The target was a Bacteroidota type II toxin of the RelE/ParE family: MDDLIEVKWTERSLSNAQDIKEYIRVKFTKKEVRKFENLLKQFETTVSNFPTLYPESENQKPLRRAVIHKHTTVYYIFKENAVTVIAMKDNRKLKPKG

The starting binder was an antibody Fv: VH: EVQLVQSGAEVKKPGESLKISCKGSGYSLKNLVIGWVRQMPGKGLEWMGLINVFKGYKEYSPSFQGQVTISADKSITTAYLQWSSLKASDTAMYYCARAYSEGGALKFSWGQGTLVTVSS VL: DIVMTQTPLSSPVTLGQPASISCRSSQSLLADSGPNLLSWLQQRPGQPPRLLIYEASNRFSGVPDRFSGSGAGTDFTLKISRVEAEDVGVYYCMQIITRHLTFGGGTKVEIK

This is the structural model for those sequences.
Amino acid sequence: MDDLIEVKWTERSLSNAQDIKEYIRVKFTKKEVRKFENLLKQFETTVSNFPTLYPESENQKPLRRAVIHKHTTVYYIFKENAVTVIAMKDNRKLKPKG
Amino acid sequence: EVQLVQSGAEVKKPGESLKISCKGSGYSLKNLVIGWVRQMPGKGLEWMGLINVFKGYKEYSPSFQGQVTISADKSITTAYLQWSSLKASDTAMYYCARAYSEGGALKFSWGQGTLVTVSS
Amino acid sequence: DIVMTQTPLSSPVTLGQPASISCRSSQSLLADSGPNLLSWLQQRPGQPPRLLIYEASNRFSGVPDRFSGSGAGTDFTLKISRVEAEDVGVYYCMQIITRHLTFGGGTKVEIK
Repeated sequence: MDDLIEVKWTERSLSNAQDIKEYIRVKFTKKEVRKFENLLKQFETTVSNFPTLYPESENQKPLRRAVIHKHTTVYYIFKENAVTVIAMKDNRKLKPKG
Repeated sequence: EVQLVQSGAEVKKPGESLKISCKGSGYSLKNLVIGWVRQMPGKGLEWMGLINVFKGYKEYSPSFQGQVTISADKSITTAYLQWSSLKASDTAMYYCARAYSEGGALKFSWGQGTLVTVSS
Repeated sequence: DIVMTQTPLSSPVTLGQPASISCRSSQSLLADSGPNLLSWLQQRPGQPPRLLIYEASNRFSGVPDRFSGSGAGTDFTLKISRVEAEDVGVYYCMQIITRHLTFGGGTKVEIK
């Protein structure tokens, strides 16, 4: 019997998401905040059904790197039939130099 | 963009083995998730299972568990569907489909199909 | 497993007239995260399926705007506003809310 894949969020990843939402709220519009929220919902649904859809990071296995939008990358692991979201980044609030 | 090319049509007898393939190409691949779908003559689509070609992670639909083997060769970006002993009821079109995400949403692109005919 | 039920089984239509296809699921396809996880596929005669609509109402790239999807929860509809000859084929709904994907039985659209 296949169970639904649980998606867990670390305190770090929740904090990252809140920080990105606040950045968008201040710099852009309410519509852009809702777009970000929808992207996270789509990501969560995608990995709960297909946890190995996104590739592992070559340098940080077993960490998987999901580029869910041109500005937004989500980092997660899949172990023991559960997805754990570790962190996320939005390159609009990152340092100008990569 | 990833293209899926499946192996050619097969005509087999009951009891024979068979391995059909689905090759992904045309994209710098770091991940390739391939699902298999059966379509019996005049019938609808049935999900058989999936494989992550690079990691070997695979799942079967319960009704196909033990009936087929899904496998992959990551060195040639190819997924396989295999029977150890074909039955007449295995006569069908078999599609592979690549699962991927665009804009966070789960999407699928399909191979051209492989017709398998099993008759005595 | 989630049972997907399509009606009608066959939809003969006159060229240029609309077609409407219904899909019902045995459980809600509304994800807790918000989207309805239903896709529509088109299979033209002798061809593989292709994606038309994802997440109930979003047209896939390259799909003409005469195709539209609507619905939520357990009831979904695909509409073709003006049927063209190239639209002949079988249409399937597909749920992806579970890892055990299931399809509707198909609706054949044909020109009468």

The site joined a target helix running from N38 to N49 with the loop after it, F50 to E56. Binder residues are marked HC (heavy chain) or LC (light chain) and numbered sequentially along each chain; unmarked residues are the target's. At the start, HC V33, HC L50, HC A99, HC L106, HC F108 and LC L101 surrounded F50, while HC K55 formed a salt bridge with E56. The LC loops lay along the helix and reached D3 and I5. All structures and changes in binding described here were computed, not measured.

Step 1 paired HC G104L with LC L101V, and I'd call it a large predicted win for binding over the start. In CDR-H3, the glycine had offered only a backbone hydrogen bond to T46. Leucine lost that bond but packed against L39, Q42, F43 and I68, and the HC G103 backbone gained a bond to Y54. LC V101 kept only slight contact with F50. Covering a mostly hydrophobic patch probably drove the gain, although the swaps were not separated. This variant became the reference, the best design so far and the base for further swaps.

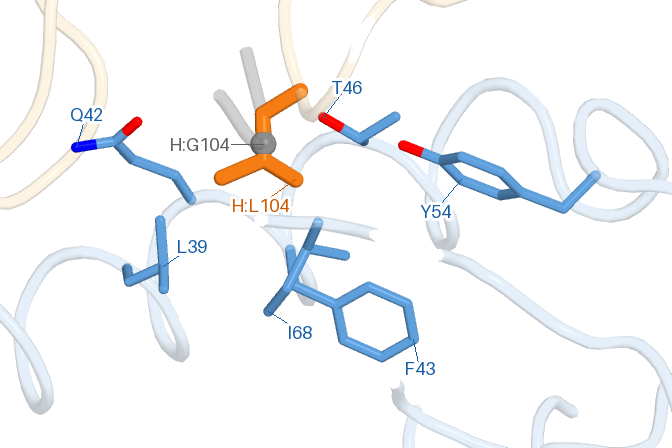
HC G104L is shown with the old side chain in gray, the new one in orange, and target L39, Q42, F43 and I68 in blue. Here and below, any dashes link polar atoms that lie close in one sampled model; a bond that most other predictions lack is treated as absent in the text.

Step 2 made LC S33Q and LC L37V in CDR-L1. Note: the pair was expected to weaken the complex. LC S33 had rested against N38; glutamine bonded to it through its backbone and packed on K41. The shorter valine lost the leucine's faint contact with T45. These small shifts did not clearly explain the decline, and the reference stood.

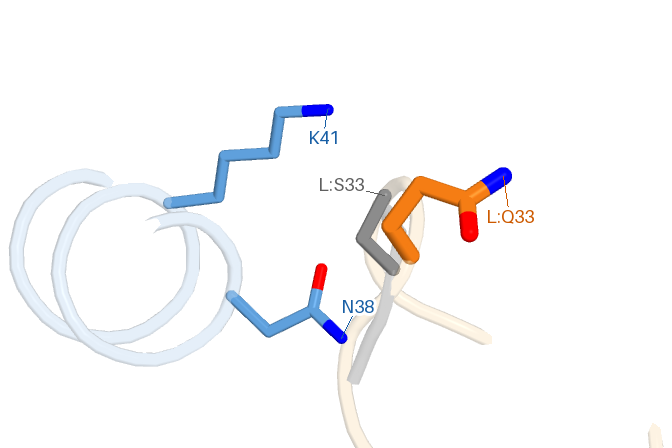
LC S33Q is shown beside target N38 and K41.

Step 3 made HC N52Q and HC L106Y, and the predicted direction for binding was steeply downward. HC N52 had hydrogen-bonded to both the backbone and side chain of T52, while HC L106 lay against F50 and L53. The variant could not be placed reliably on the target. A longer amide might have misaligned the bonds, or tyrosine might have crowded the loop. Neither swap was kept.

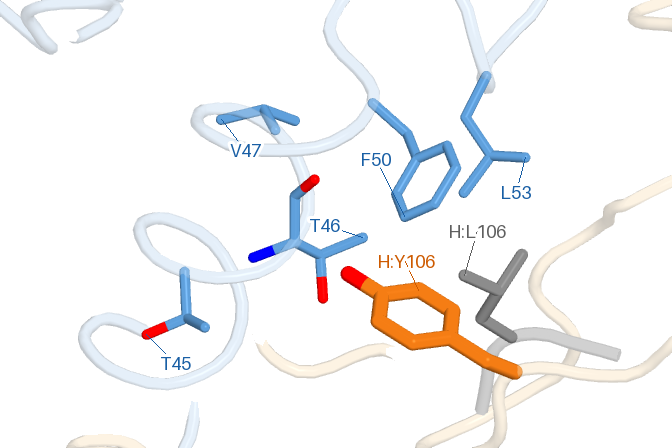
HC L106Y is laid onto the earlier design's pose, near target T46, F50 and L53.

In step 4, where HC K55R and HC A99I were made, modelled affinity climbed. Arginine kept the lysine's packing and salt bridge with E56, despite approaching the positive R64. Isoleucine brushed F50 as well as L53, while HC S101 lost its hydrogen bond to Y54. Arginine's broader charged group or the added hydrophobic bulk could have helped. Both swaps entered the reference.

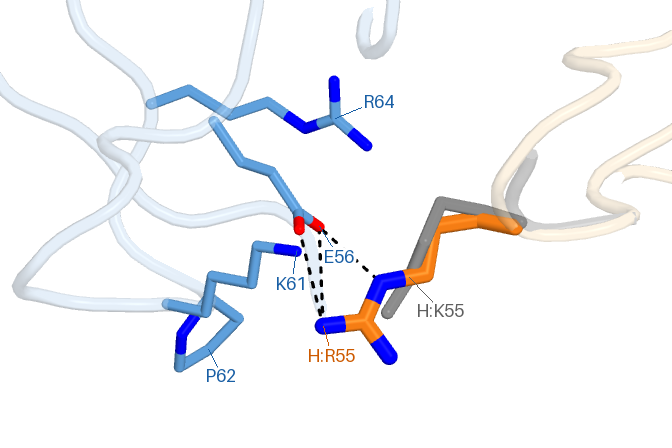
HC K55R is shown with target E56, K61, P62 and R64.

Step 5 introduced HC L104N and LC S33T, which, according to the prediction, made the binder far worse at holding the target. Asparagine hydrogen-bonded to Q42 and still touched I68, but gave up L39 and F43. LC T33 bonded to N38, and LC D32 gained a salt bridge with K41. The added polar contacts apparently could not replace hydrophobic burial, and the variant was dropped.

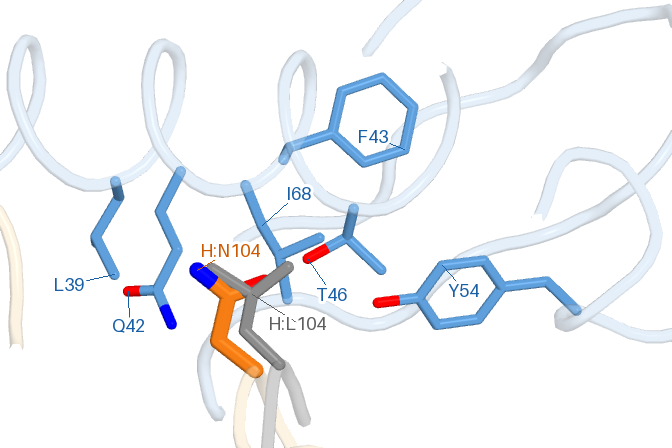
HC L104N is shown among target L39, Q42, F43 and I68.

Step 6 combined HC S101V and HC L106P, which I'd call neutral for predicted binding. Valine packed on L53 and Y54 as serine had, and proline took over the leucine's contacts with F50 and L53. HC V33 and HC I99 settled against L53, and the HC L104 backbone bonded to T46. These additions brought no clear benefit, so the reference was unchanged.

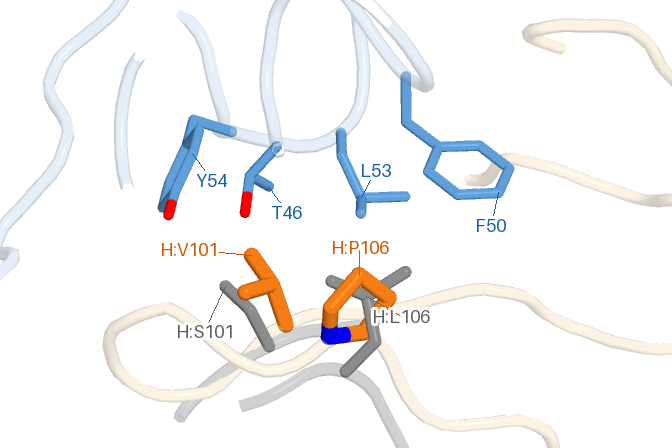
HC L106P and HC S101V are shown with target T46, F50, L53 and Y54.

Step 7 made LC P35N and LC T98N. Note: these were expected to leave the complex about as stable as before. The proline's packing on Q42 dwindled to a graze, while LC E55 gained a hydrogen bond to that residue, perhaps compensating. LC position 98 only brushed N49 with either side chain. Neither swap was carried forward.

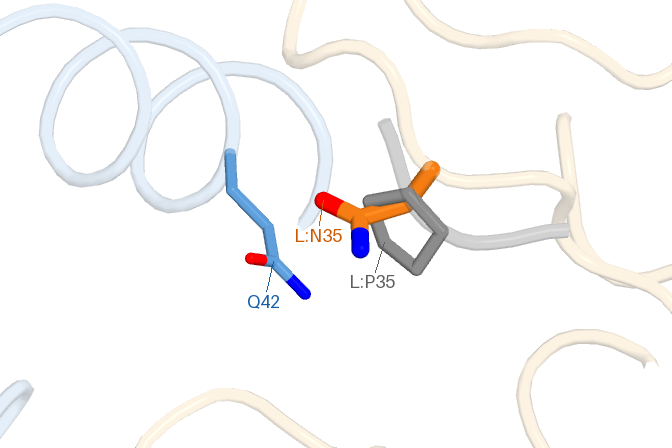
LC P35N is shown next to target Q42.

Step 8 paired HC R55E with LC T98N, and computed binding moved downward. Glutamate formed a salt bridge with R64, but placed a negative charge beside E56, the arginine's former partner. HC S101 also lost its packing on Y54. Since LC N98 again only skimmed N49, the charge reversal was the likelier cause. The reference held.

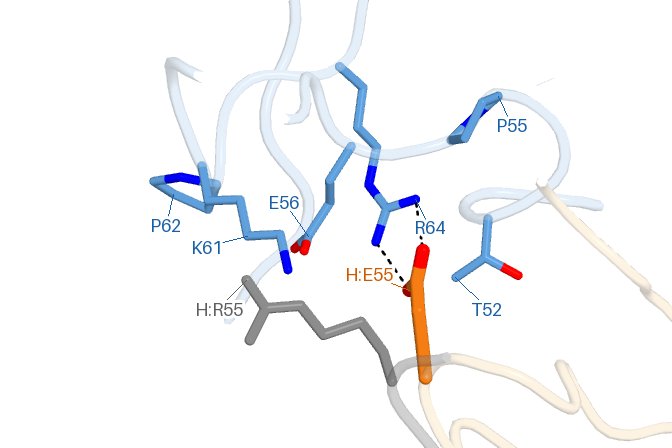
HC R55E is shown with target E56, K61 and R64.

In step 9, where HC L104G and LC T98N were made, predicted affinity fell sharply. No dependable pose emerged, so new contacts could not be read. Glycine removed the side chain that had covered L39, Q42, F43 and I68, which probably mattered more than the peripheral LC swap. The variant was set aside.

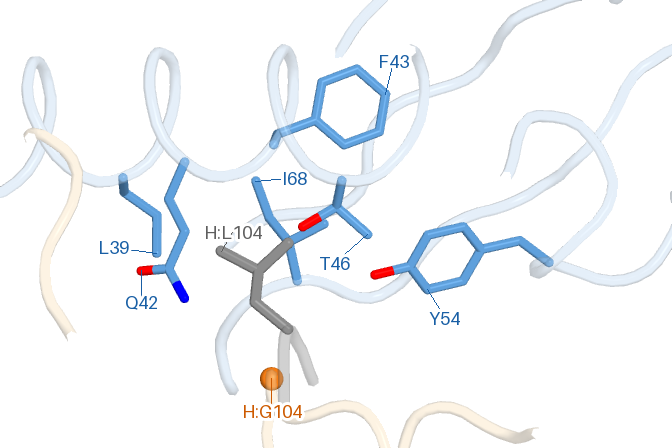
HC L104G is laid onto the earlier design's pose, beside target L39, Q42, F43 and I68.

Step 10 combined HC V33T, HC R55D, LC P35T and LC T98N, and by the prediction the binder held the target less well. Aspartate packed on T52 and paired with R64, leaving E56 without its salt bridge. LC T35 replaced packing on Q42 with a hydrogen bond, while HC T33 and LC N98 stayed marginal. The resemblance to step 8 suggested the lost E56 pairing, though four swaps blurred the cause. None was kept.

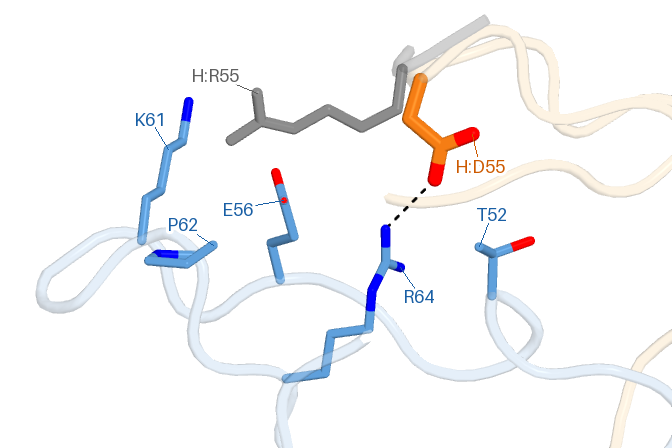
HC R55D is shown near target T52, E56 and R64.

Step 11 made HC Y100F and HC L104Y, and I'd call that a heavy loss for predicted binding. HC position 100 grazed L53 either way. HC Y104 reached L39, I68 and H69 but lost Q42 and F43, and the bond from HC G103 to Y54 disappeared. The larger, polar-tipped ring seemed to fit the patch poorly, so the reference stayed.

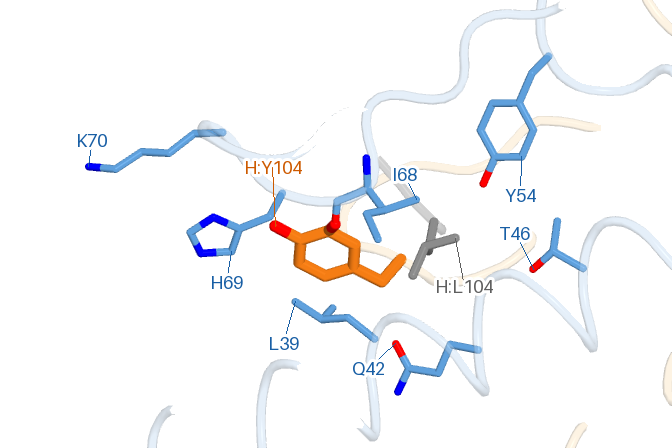
HC L104Y is shown with target L39, Y54, I68 and H69.

Step 12 paired HC V33T with HC R55L. Note: this was expected to weaken the complex greatly. Leucine made only glancing contacts with T52, R64 and F78, and threonine lost a faint contact with L53. Unlike the acidic replacements, leucine could form no salt bridge to offset the loss of E56, which may explain the larger drop. Both swaps were discarded.

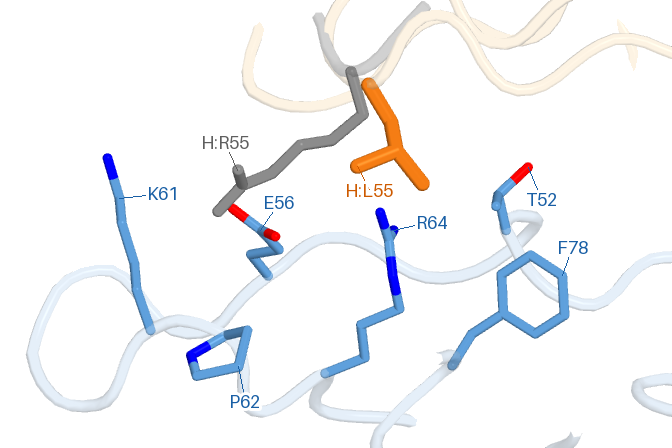
HC R55L is shown with target T52, E56, R64 and F78.

Step 13 made HC Y57A and LC I97V, and modelled binding went steeply downward. The tyrosine had packed on P51, T52 and F78, while LC I97 bonded to N49 through its backbone. The variant's pose was too uncertain to interpret. Valine could in principle keep a backbone bond, so the missing aromatic ring was the stronger suspect. The reference remained.

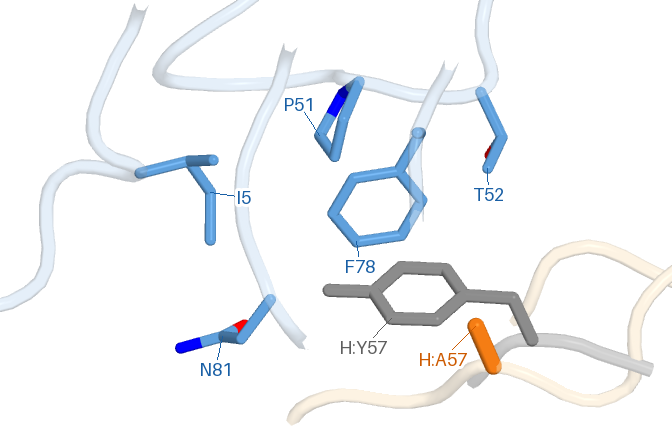
HC Y57A is shown beside target P51, T52 and F78.

In step 14, where LC P35I and LC T98N were made, computed affinity was roughly preserved. As in step 7, contact from LC position 35 to Q42 loosened, LC E55 bonded to Q42, and LC S33 shifted from N38 to K41. LC N98 still only brushed N49. Both positions appeared tolerant, and the reference did not change.

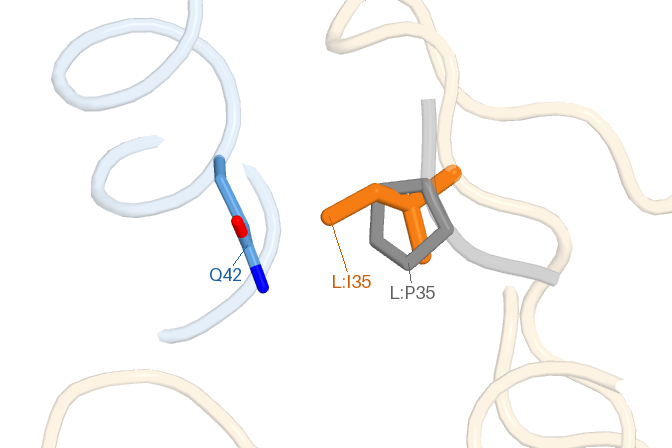
LC P35I is shown next to target Q42.

Step 15 combined HC S101V, HC L106P, LC P35V and LC V101L, which, according to the prediction, made the binder better at holding the target. The HC swaps reproduced the contacts of step 6, including the extra packing on L53 and the backbone bond to T46. LC V35 only grazed Q42, and LC L101 touched F50 as lightly as valine had. LC S33 lost its packing on N38, and LC R99 its backbone bond to N49. Because the HC pair alone had been neutral, one or both LC swaps seemed necessary, although the contacts did not show why. All four entered the reference.

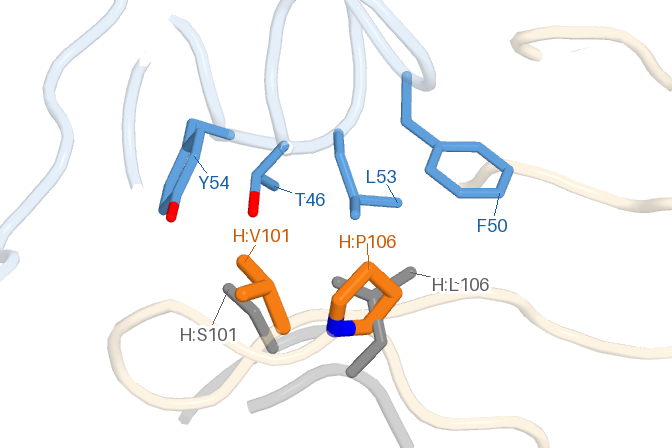
HC L106P and HC S101V are shown against target T46, F50, L53 and Y54.

Step 16 made HC K30R and LC R99N, which I'd call a loss for predicted binding. HC R30 turned a faint contact with E58 into a salt bridge but approached the positive K61, and HC R55 lost its packing on E56. LC R99 had bonded to the D3 backbone and packed on D3, I5 and N49; the shorter asparagine reached only N49. Either the lost reach or the disturbance near E56 could have been responsible, and neither swap was kept.

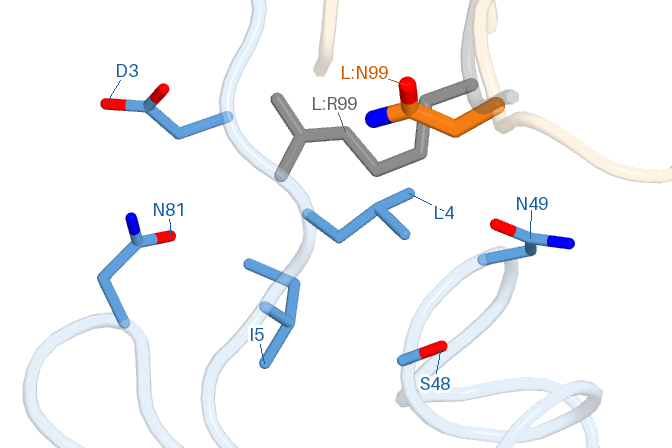
LC R99N is shown with target D3, I5 and N49.

The best design overall came from step 15: VH: EVQLVQSGAEVKKPGESLKISCKGSGYSLKNLVIGWVRQMPGKGLEWMGLINVFRGYKEYSPSFQGQVTISADKSITTAYLQWSSLKASDTAMYYCARIYVEGLAPKFSWGQGTLVTVSS VL: DIVMTQTPLSSPVTLGQPASISCRSSQSLLADSGVNLLSWLQQRPGQPPRLLIYEASNRFSGVPDRFSGSGAGTDFTLKISRVEAEDVGVYYCMQIITRHLTFGGGTKVEIK

It carried HC K55R, HC A99I, HC S101V, HC G104L, HC L106P and LC P35V, with LC position 101 back at leucine. Its interface was modelled with confidence, and it was predicted to bind far better than the start.

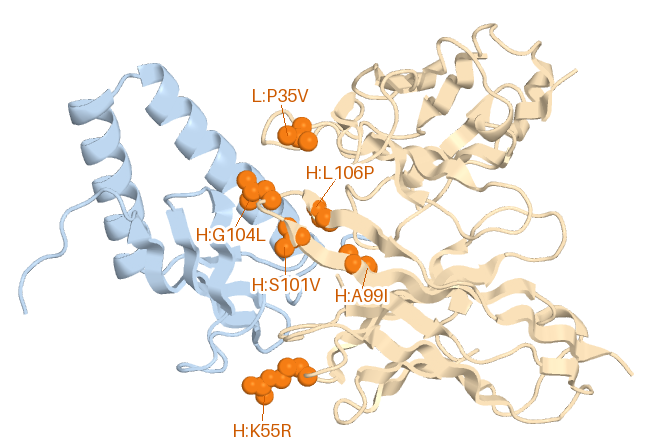
The final complex is shown with the target in pale blue, the binder in pale orange and side chains that differ from the start as orange spheres.

The predictions favored the following features, all inferred from swaps made in groups. HC position 104 did best with leucine against L39, F43 and I68, and HC position 55 with a positive side chain facing E56. The best design also kept the HC Y57 ring on P51, T52 and F78, the short HC N52 amide bonded to T52, and the long LC R99 reaching D3 and I5. Aliphatic side chains at HC positions 99, 101 and 106 suited the surface around F50 and L53, while LC positions 35 and 98 left room for variation. The predictions argued against glycine, asparagine or tyrosine at HC position 104, an acid or leucine at HC position 55, enlarging HC positions 52 and 106 together, and trimming HC Y57 or LC R99.